Interviewer: The target is a CdiI immunity protein domain-containing protein from Bradyrhizobium: MTEPVRPIIHEVEAAARALFKAGQFRHWWPEFTKTYDELASTDPIGKSEFDGIVEQVLIAASEARSNRKV

The starting binder is a nanobody: EVQLVESGGGVVQPGGSLRLSCAASGFTSSIGAMYWYRQAAGIERELIASIYSSYRKEYVDSVKGRFTISRDNSENTMYLQMNSLRAEDTGLYYCARGELFGFLLRPPGSDDYLYWGQGTLVTVSS

Folding the sequences together gives this model.
Amino acid sequence: MTEPVRPIIHEVEAAARALFKAGQFRHWWPEFTKTYDELASTDPIGKSEFDGIVEQVLIAASEARSNRKV
Amino acid sequence: EVQLVESGGGVVQPGGSLRLSCAASGFTSSIGAMYWYRQAAGIERELIASIYSSYRKEYVDSVKGRFTISRDNSENTMYLQMNSLRAEDTGLYYCARGELFGFLLRPPGSDDYLYWGQGTLVTVSS
Repeated sequence: MTEPVRPIIHEVEAAARALFKAGQFRHWWPEFTKTYDELASTDPIGKSEFDGIVEQVLIAASEARSNRKV
Repeated sequence: EVQLVESGGGVVQPGGSLRLSCAASGFTSSIGAMYWYRQAAGIERELIASIYSSYRKEYVDSVKGRFTISRDNSENTMYLQMNSLRAEDTGLYYCARGELFGFLLRPPGSDDYLYWGQGTLVTVSS
């Protein structure tokens, strides 16, 4: 079995931006919410929190892919 | 019922080590960040370590290089390995976690949306 691969920073950022934007269209976030790209200055802890969740999801996907290759 | 239970606190001499544990239960998912805070007498709680994923950890400067946050594979238990302890590290240590988000997109002027444990006491003295 191959080890799960840590997503690179660009992968995490691309996935996070897409998910954040989808959530904005679906009104998942409160109306006071800034864009994903503004989070680094407006809510750095919240950004770290969100990016960490996305990274956990990408790691789970990598694990699933590794298991299927066996 | 969401529950966080800290353990592993105790009395140690300066330079000693302790490992704290935080057992989480009742959350709908294992996904999400977890945090360690500490509170010395007469001082507000201080965020000292955050784990956002296996590869995303942050520490306050006063504990960098001495403390290590980690989380098990199930992500139901978080740990804080505390090495090179100092008298200044004495206090109540709390773990904290949101259901999914504790910080992101909270209303302006509000506190975080974290659940808290009851704390475990760490005393560093001769």

Where do they meet?

Designer: Mostly along a target helix. Numbering each chain sequentially, the binder's CDR1 meets target Glu49, Ile53 and Gln56, and CDR2 reaches target Ser48, Glu55 and Arg6. CDR3 covers a hydrophobic patch around target Trp29, Phe50 and Ile53. All structures and binding effects here are computed, so treat them as plausible guesses, not measurements.

Interviewer: What does Y35N+P107I do?

Designer: It is predicted to destabilize the complex greatly. In CDR1, Tyr35 hydrogen-bonds to target Glu49, which the shorter asparagine may not reach, while Pro107 has no steady contact but may shape CDR3. The variant has no reliable pose, so neither edit can be singled out.

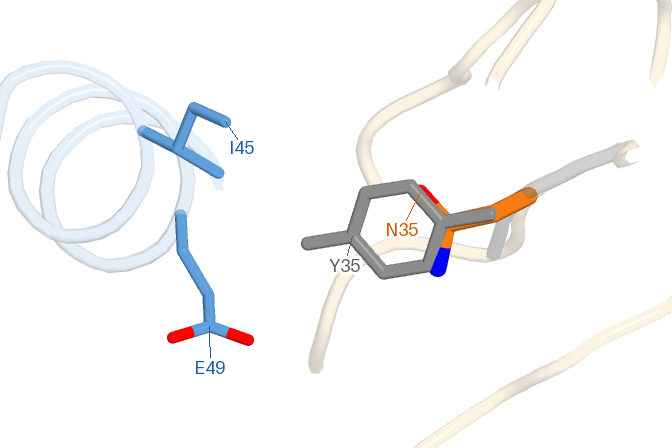
Y35N overlaid on the earlier pose, with the old side chain gray, the new one orange, and target Ile45 and Glu49 blue. The close-ups each come from a single predicted structure, whose polar contacts are dashed; the text follows the consensus of the predictions, so the two can differ.

Interviewer: And I31L, in CDR1?

Designer: This variant is expected to be a stronger binder and becomes the current lead. Ile31 touches target Ile53 and Gln56, whereas leucine keeps only Gln56. Binder Ala33 gains contact with target Glu49, and binder Glu58 loses its hydrogen bond to target Ser48. Leucine's different branching may let the loop settle better, though the contacts give no clear explanation.

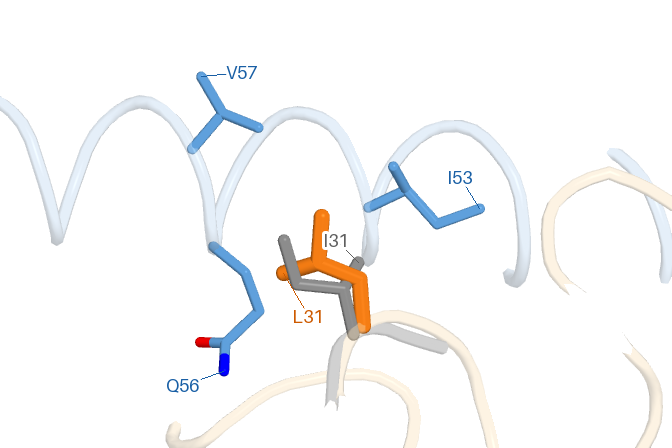
I31L with target Ile53, Gln56 and Val57.

Interviewer: How about S53L+G109H?

Designer: It is expected to be a far weaker binder. Ser53 in CDR2 lies against target Gly52, Glu55 and Gln56 and hydrogen-bonds to Glu55, while Gly109 in CDR3 just grazes target Asp43. Both edits add bulk, but the variant cannot be placed confidently, so crowding is only a guess.

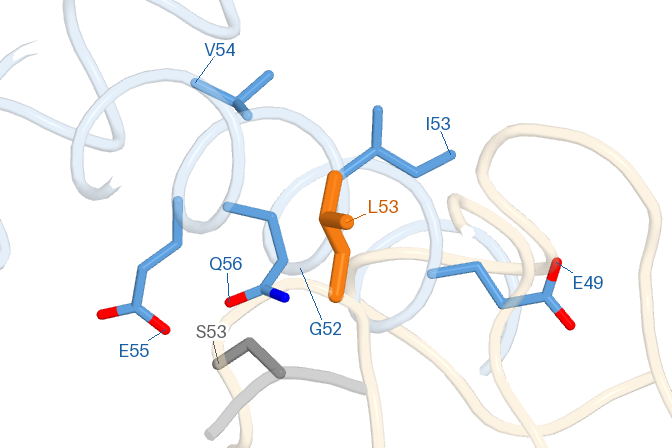
S53L overlaid on the earlier pose, near target Gly52, Glu55 and Gln56.

Interviewer: What happens with Y55F+F103R?

Designer: The pair is predicted to stabilize the complex, and both edits join the current lead. In CDR2, Phe55 keeps tyrosine's contacts with target Arg6 and Ile59 and adds Pro4 and Val5, nonpolar neighbours that may suit a ring without a hydroxyl. In CDR3, Arg103 trades target Gly46 and Phe50 for Ile45 and a salt bridge with Asp43, staying against Glu49. Either edit could contribute.

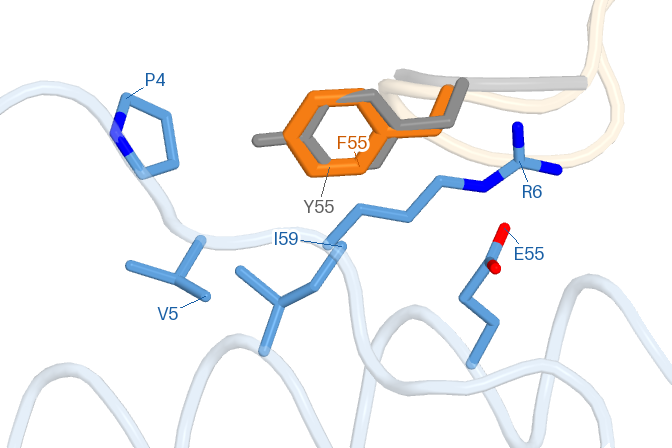
Y55F with target Pro4, Val5, Arg6 and Ile59.

Interviewer: And Y52N+F101N?

Designer: That is predicted to destabilize the complex severely. Binder Phe101 rests on target Trp29, Phe50 and Ile53, and a small polar asparagine loses that packing. Binder Tyr52 lies on target Ser48 and Glu49, whereas Asn52 bonds to the Ser48 backbone and touches target Gly52. The pose shifts, and binder Ser53 lets go of target Glu55.

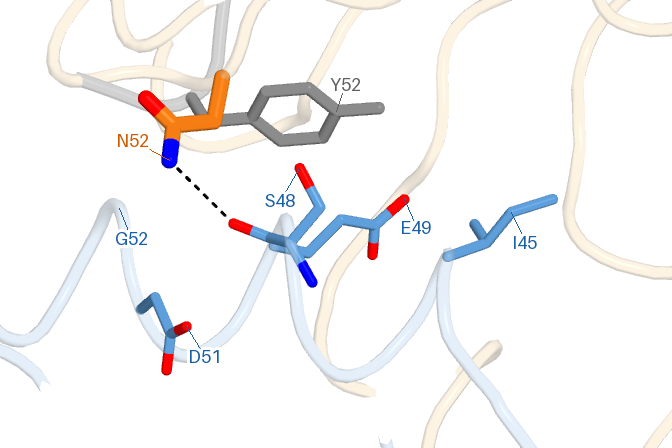
Y52N with target Ser48, Glu49 and Gly52.

Interviewer: What about L104V, in CDR3?

Designer: Expect a weaker binder. Leu104 reaches target Phe20, Trp29 and Phe50, while valine reaches only Trp29. Both are hydrophobic, so this aromatic cluster seems to require length as well.

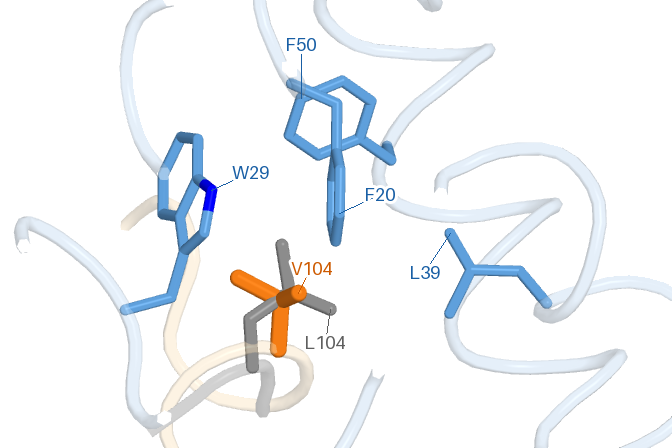
L104V with target Phe20, Trp29, Leu39 and Phe50.

Interviewer: How does Y52K+R106L fare?

Designer: It is expected to be a much weaker binder, with no dependable pose. Flexible lysine may be a poor substitute for the binder's Tyr52 ring against target Ser48 and Glu49, despite the complementary charge. Binder Arg106 only brushes target Phe32, but its replacement could matter too.

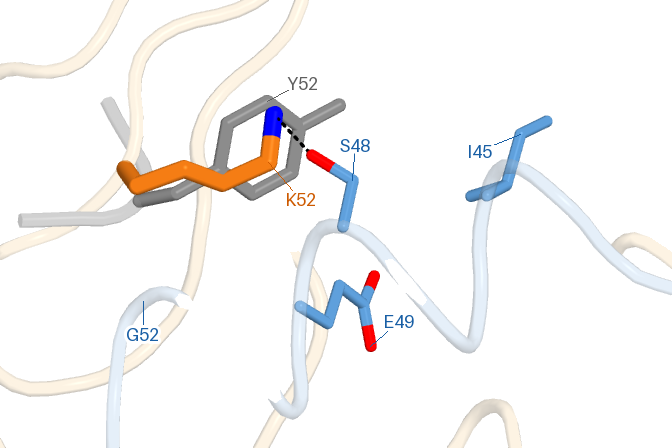
Y52K with target Ile45, Ser48, Glu49 and Gly52.

Interviewer: And E58K+L105K?

Designer: These are predicted to stabilize the complex, and both carry forward. Position 58 in CDR2 hardly meets target Ser48 either way. In CDR3, Leu105 skims target Trp28, Pro30 and Phe32, whereas Lys105 settles against Trp29. Binder Leu31 gains target Ile53 and Val57, and hydrogen bonding to target Gln56 passes from binder Ser54 to Gly32. Added positive charge may suit this acidic site, though the edits' shares are unknown.

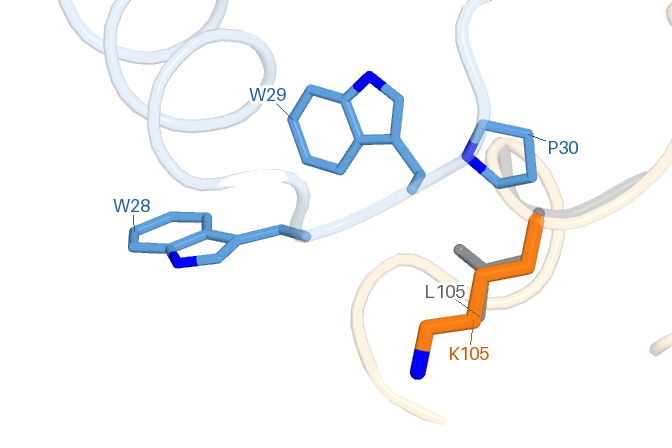
L105K with target Trp28, Trp29 and Pro30.

Interviewer: What does S53L do alone?

Designer: It is predicted to destabilize the complex sharply, even with binder Gly109 intact. Serine hydrogen-bonds to target Glu55, which leucine's side chain cannot do, and no trustworthy pose emerges. This spot probably needs something small and polar.

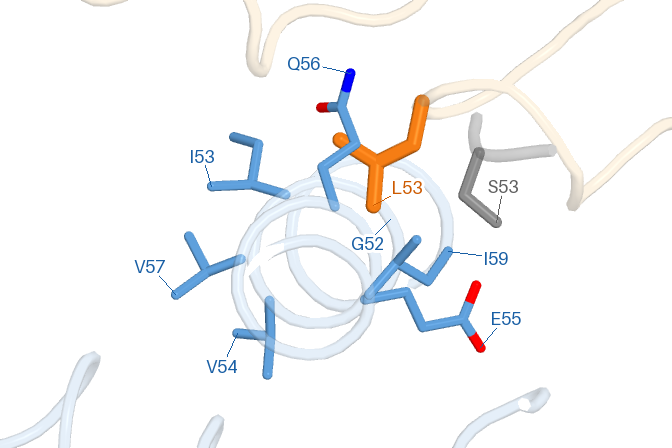
S53L overlaid on the earlier pose, near target Gly52, Glu55, Gln56 and Ile59.

Interviewer: How about F55G?

Designer: The variant is expected to be a far weaker binder. Glycine gives up the ring's packing against target Pro4, Val5, Arg6 and Ile59, along with the backbone hydrogen bond to Arg6. Binder Gly32 and Ser53 also lose their bonds to target Gln56 and Glu55, suggesting that the ring anchors this end of the interface.

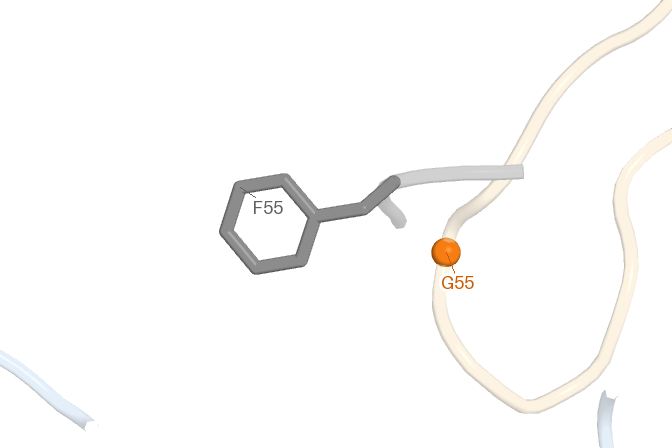
F55G, with the old binder overlaid on the new pose.

Interviewer: And Y52N+L104M?

Designer: Together they are predicted to destabilize the complex greatly. Binder Met104 keeps leucine's aromatic partners and adds target Leu39. Binder Asn52 again swaps the ring's packing for target Gly52 and the Ser48 backbone, while binder Tyr35 loses its bond to target Glu49. Suspicion falls on Y52N, although no variant isolates it.

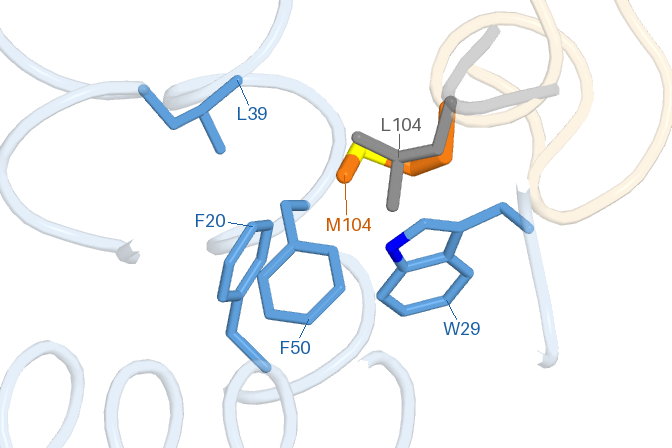
L104M with target Phe20, Trp29, Leu39 and Phe50.

Interviewer: What comes of F55Y+Y113G?

Designer: A weaker binder is expected. Restoring the hydroxyl at binder position 55 loses contact with target Pro4 and Val5. In CDR3, Tyr113 touches and hydrogen-bonds to target Glu49, whereas glycine does neither and may loosen the loop. Either change could be responsible.

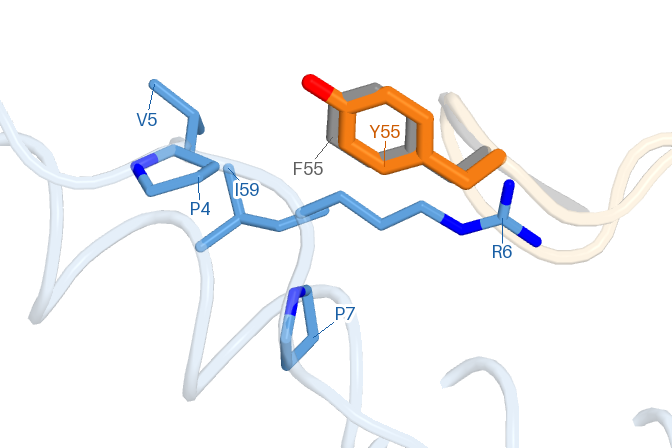
F55Y with target Pro4, Val5, Arg6 and Ile59.

Interviewer: And Y52T+R56I, both in CDR2?

Designer: This pair is predicted to destabilize the complex heavily. Thr52 keeps target Ser48 but no longer reaches Glu49. Arg56 forms a salt bridge with target Glu55, while uncharged isoleucine finds no steady partner. Binder Ser53 loses its bond to that glutamate too, so lost packing and lost polar pairing may both count.

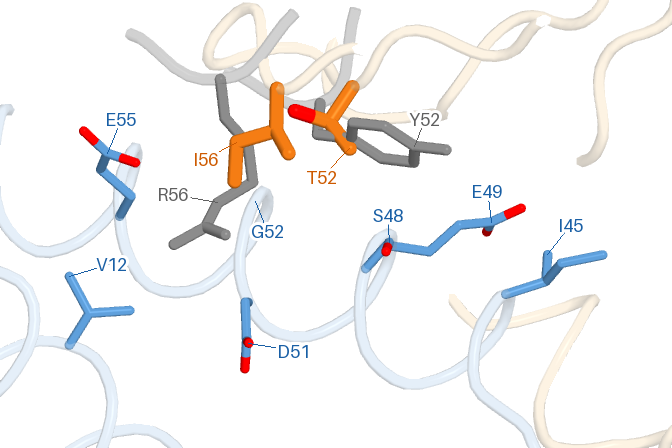
Y52T+R56I with target Ser48, Glu49, Asp51 and Glu55.

Interviewer: What about Y35R?

Designer: It is expected to be a much weaker binder. Arginine replaces tyrosine's hydrogen bond and packing at target Glu49 with a salt bridge, and binder Leu31 loses target Val57. The ring's fit apparently matters more here than matching the charge.

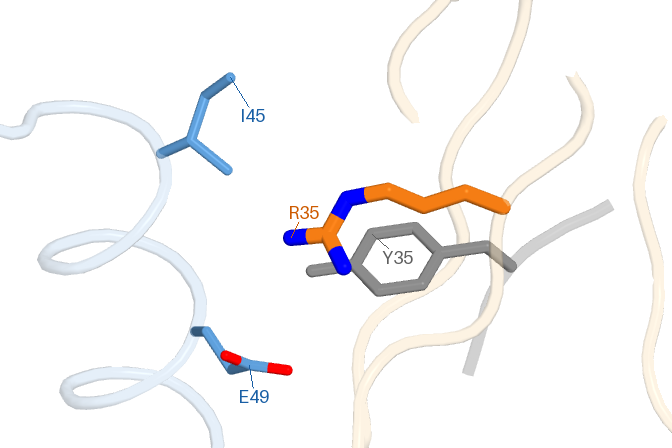
Y35R with target Ile45 and Glu49.

Interviewer: How does G32K+R106A do?

Designer: It is predicted to destabilize the complex severely. Binder position 106 grazes target Phe32 before and after. In CDR1, Lys32 loses glycine's backbone hydrogen bond to target Gln56, and neighbouring Leu31 comes off target Ile53 and Val57. The loop may need glycine's small size or flexibility, though the two edits are not separated.

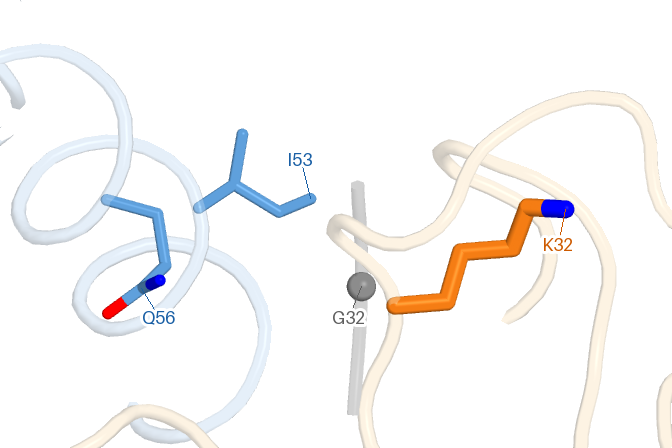
G32K with target Ile53 and Gln56.

Interviewer: And Y113Q?

Designer: It is expected to bind about as well, so the current lead stays. Glutamine loses tyrosine's hydrogen bond and packing at target Glu49, while binder Ser30 gains a backbone bond to target Gln56. The tyrosine's contacts seem dispensable, or can be offset elsewhere.

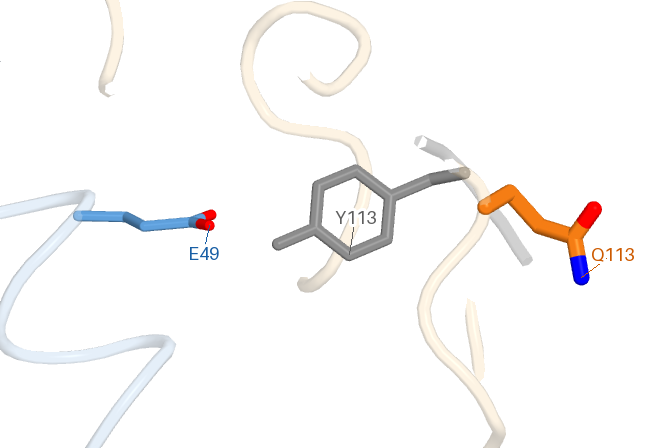
Y113Q with target Glu49.

Interviewer: Which variant ranks highest overall?

Designer: The one carrying I31L+Y55F+E58K+F103R+L105K, which is expected to be a far stronger binder than the start and has a confidently predicted interface: EVQLVESGGGVVQPGGSLRLSCAASGFTSSLGAMYWYRQAAGIERELIASIYSSFRKKYVDSVKGRFTISRDNSENTMYLQMNSLRAEDTGLYYCARGELFGRLKRPPGSDDYLYWGQGTLVTVSS

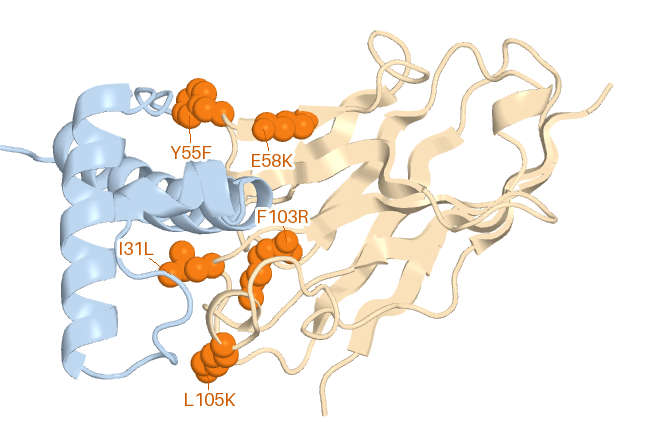
The final complex, with the target pale blue, the binder pale orange, and side chains that differ from the start as orange spheres.

Interviewer: So what does this target want from a binder?

Designer: The predictions favor hydrophobic anchors on both sides of the site: binder Phe55 against target Pro4, Val5, Arg6 and Ile59, and binder Phe101 and Leu104 in the aromatic cluster around target Trp29 and Phe50. Along the helix, they favor tyrosines at binder positions 35 and 52 against target Glu49, a small polar Ser53 and a positive Arg56 facing target Glu55, and Leu31 with Gly32 beside target Gln56.

Positive side chains at binder positions 58, 103 and 105 also look favorable, with Arg103 meeting target Asp43, though that evidence comes from paired edits. Binder position 113 tolerates glutamine. The predictions argue against shrinking the anchors, adding bulk at binder position 53 and probably 32, or trading the tyrosines at 35 and 52 for charges simply because an acidic residue is nearby.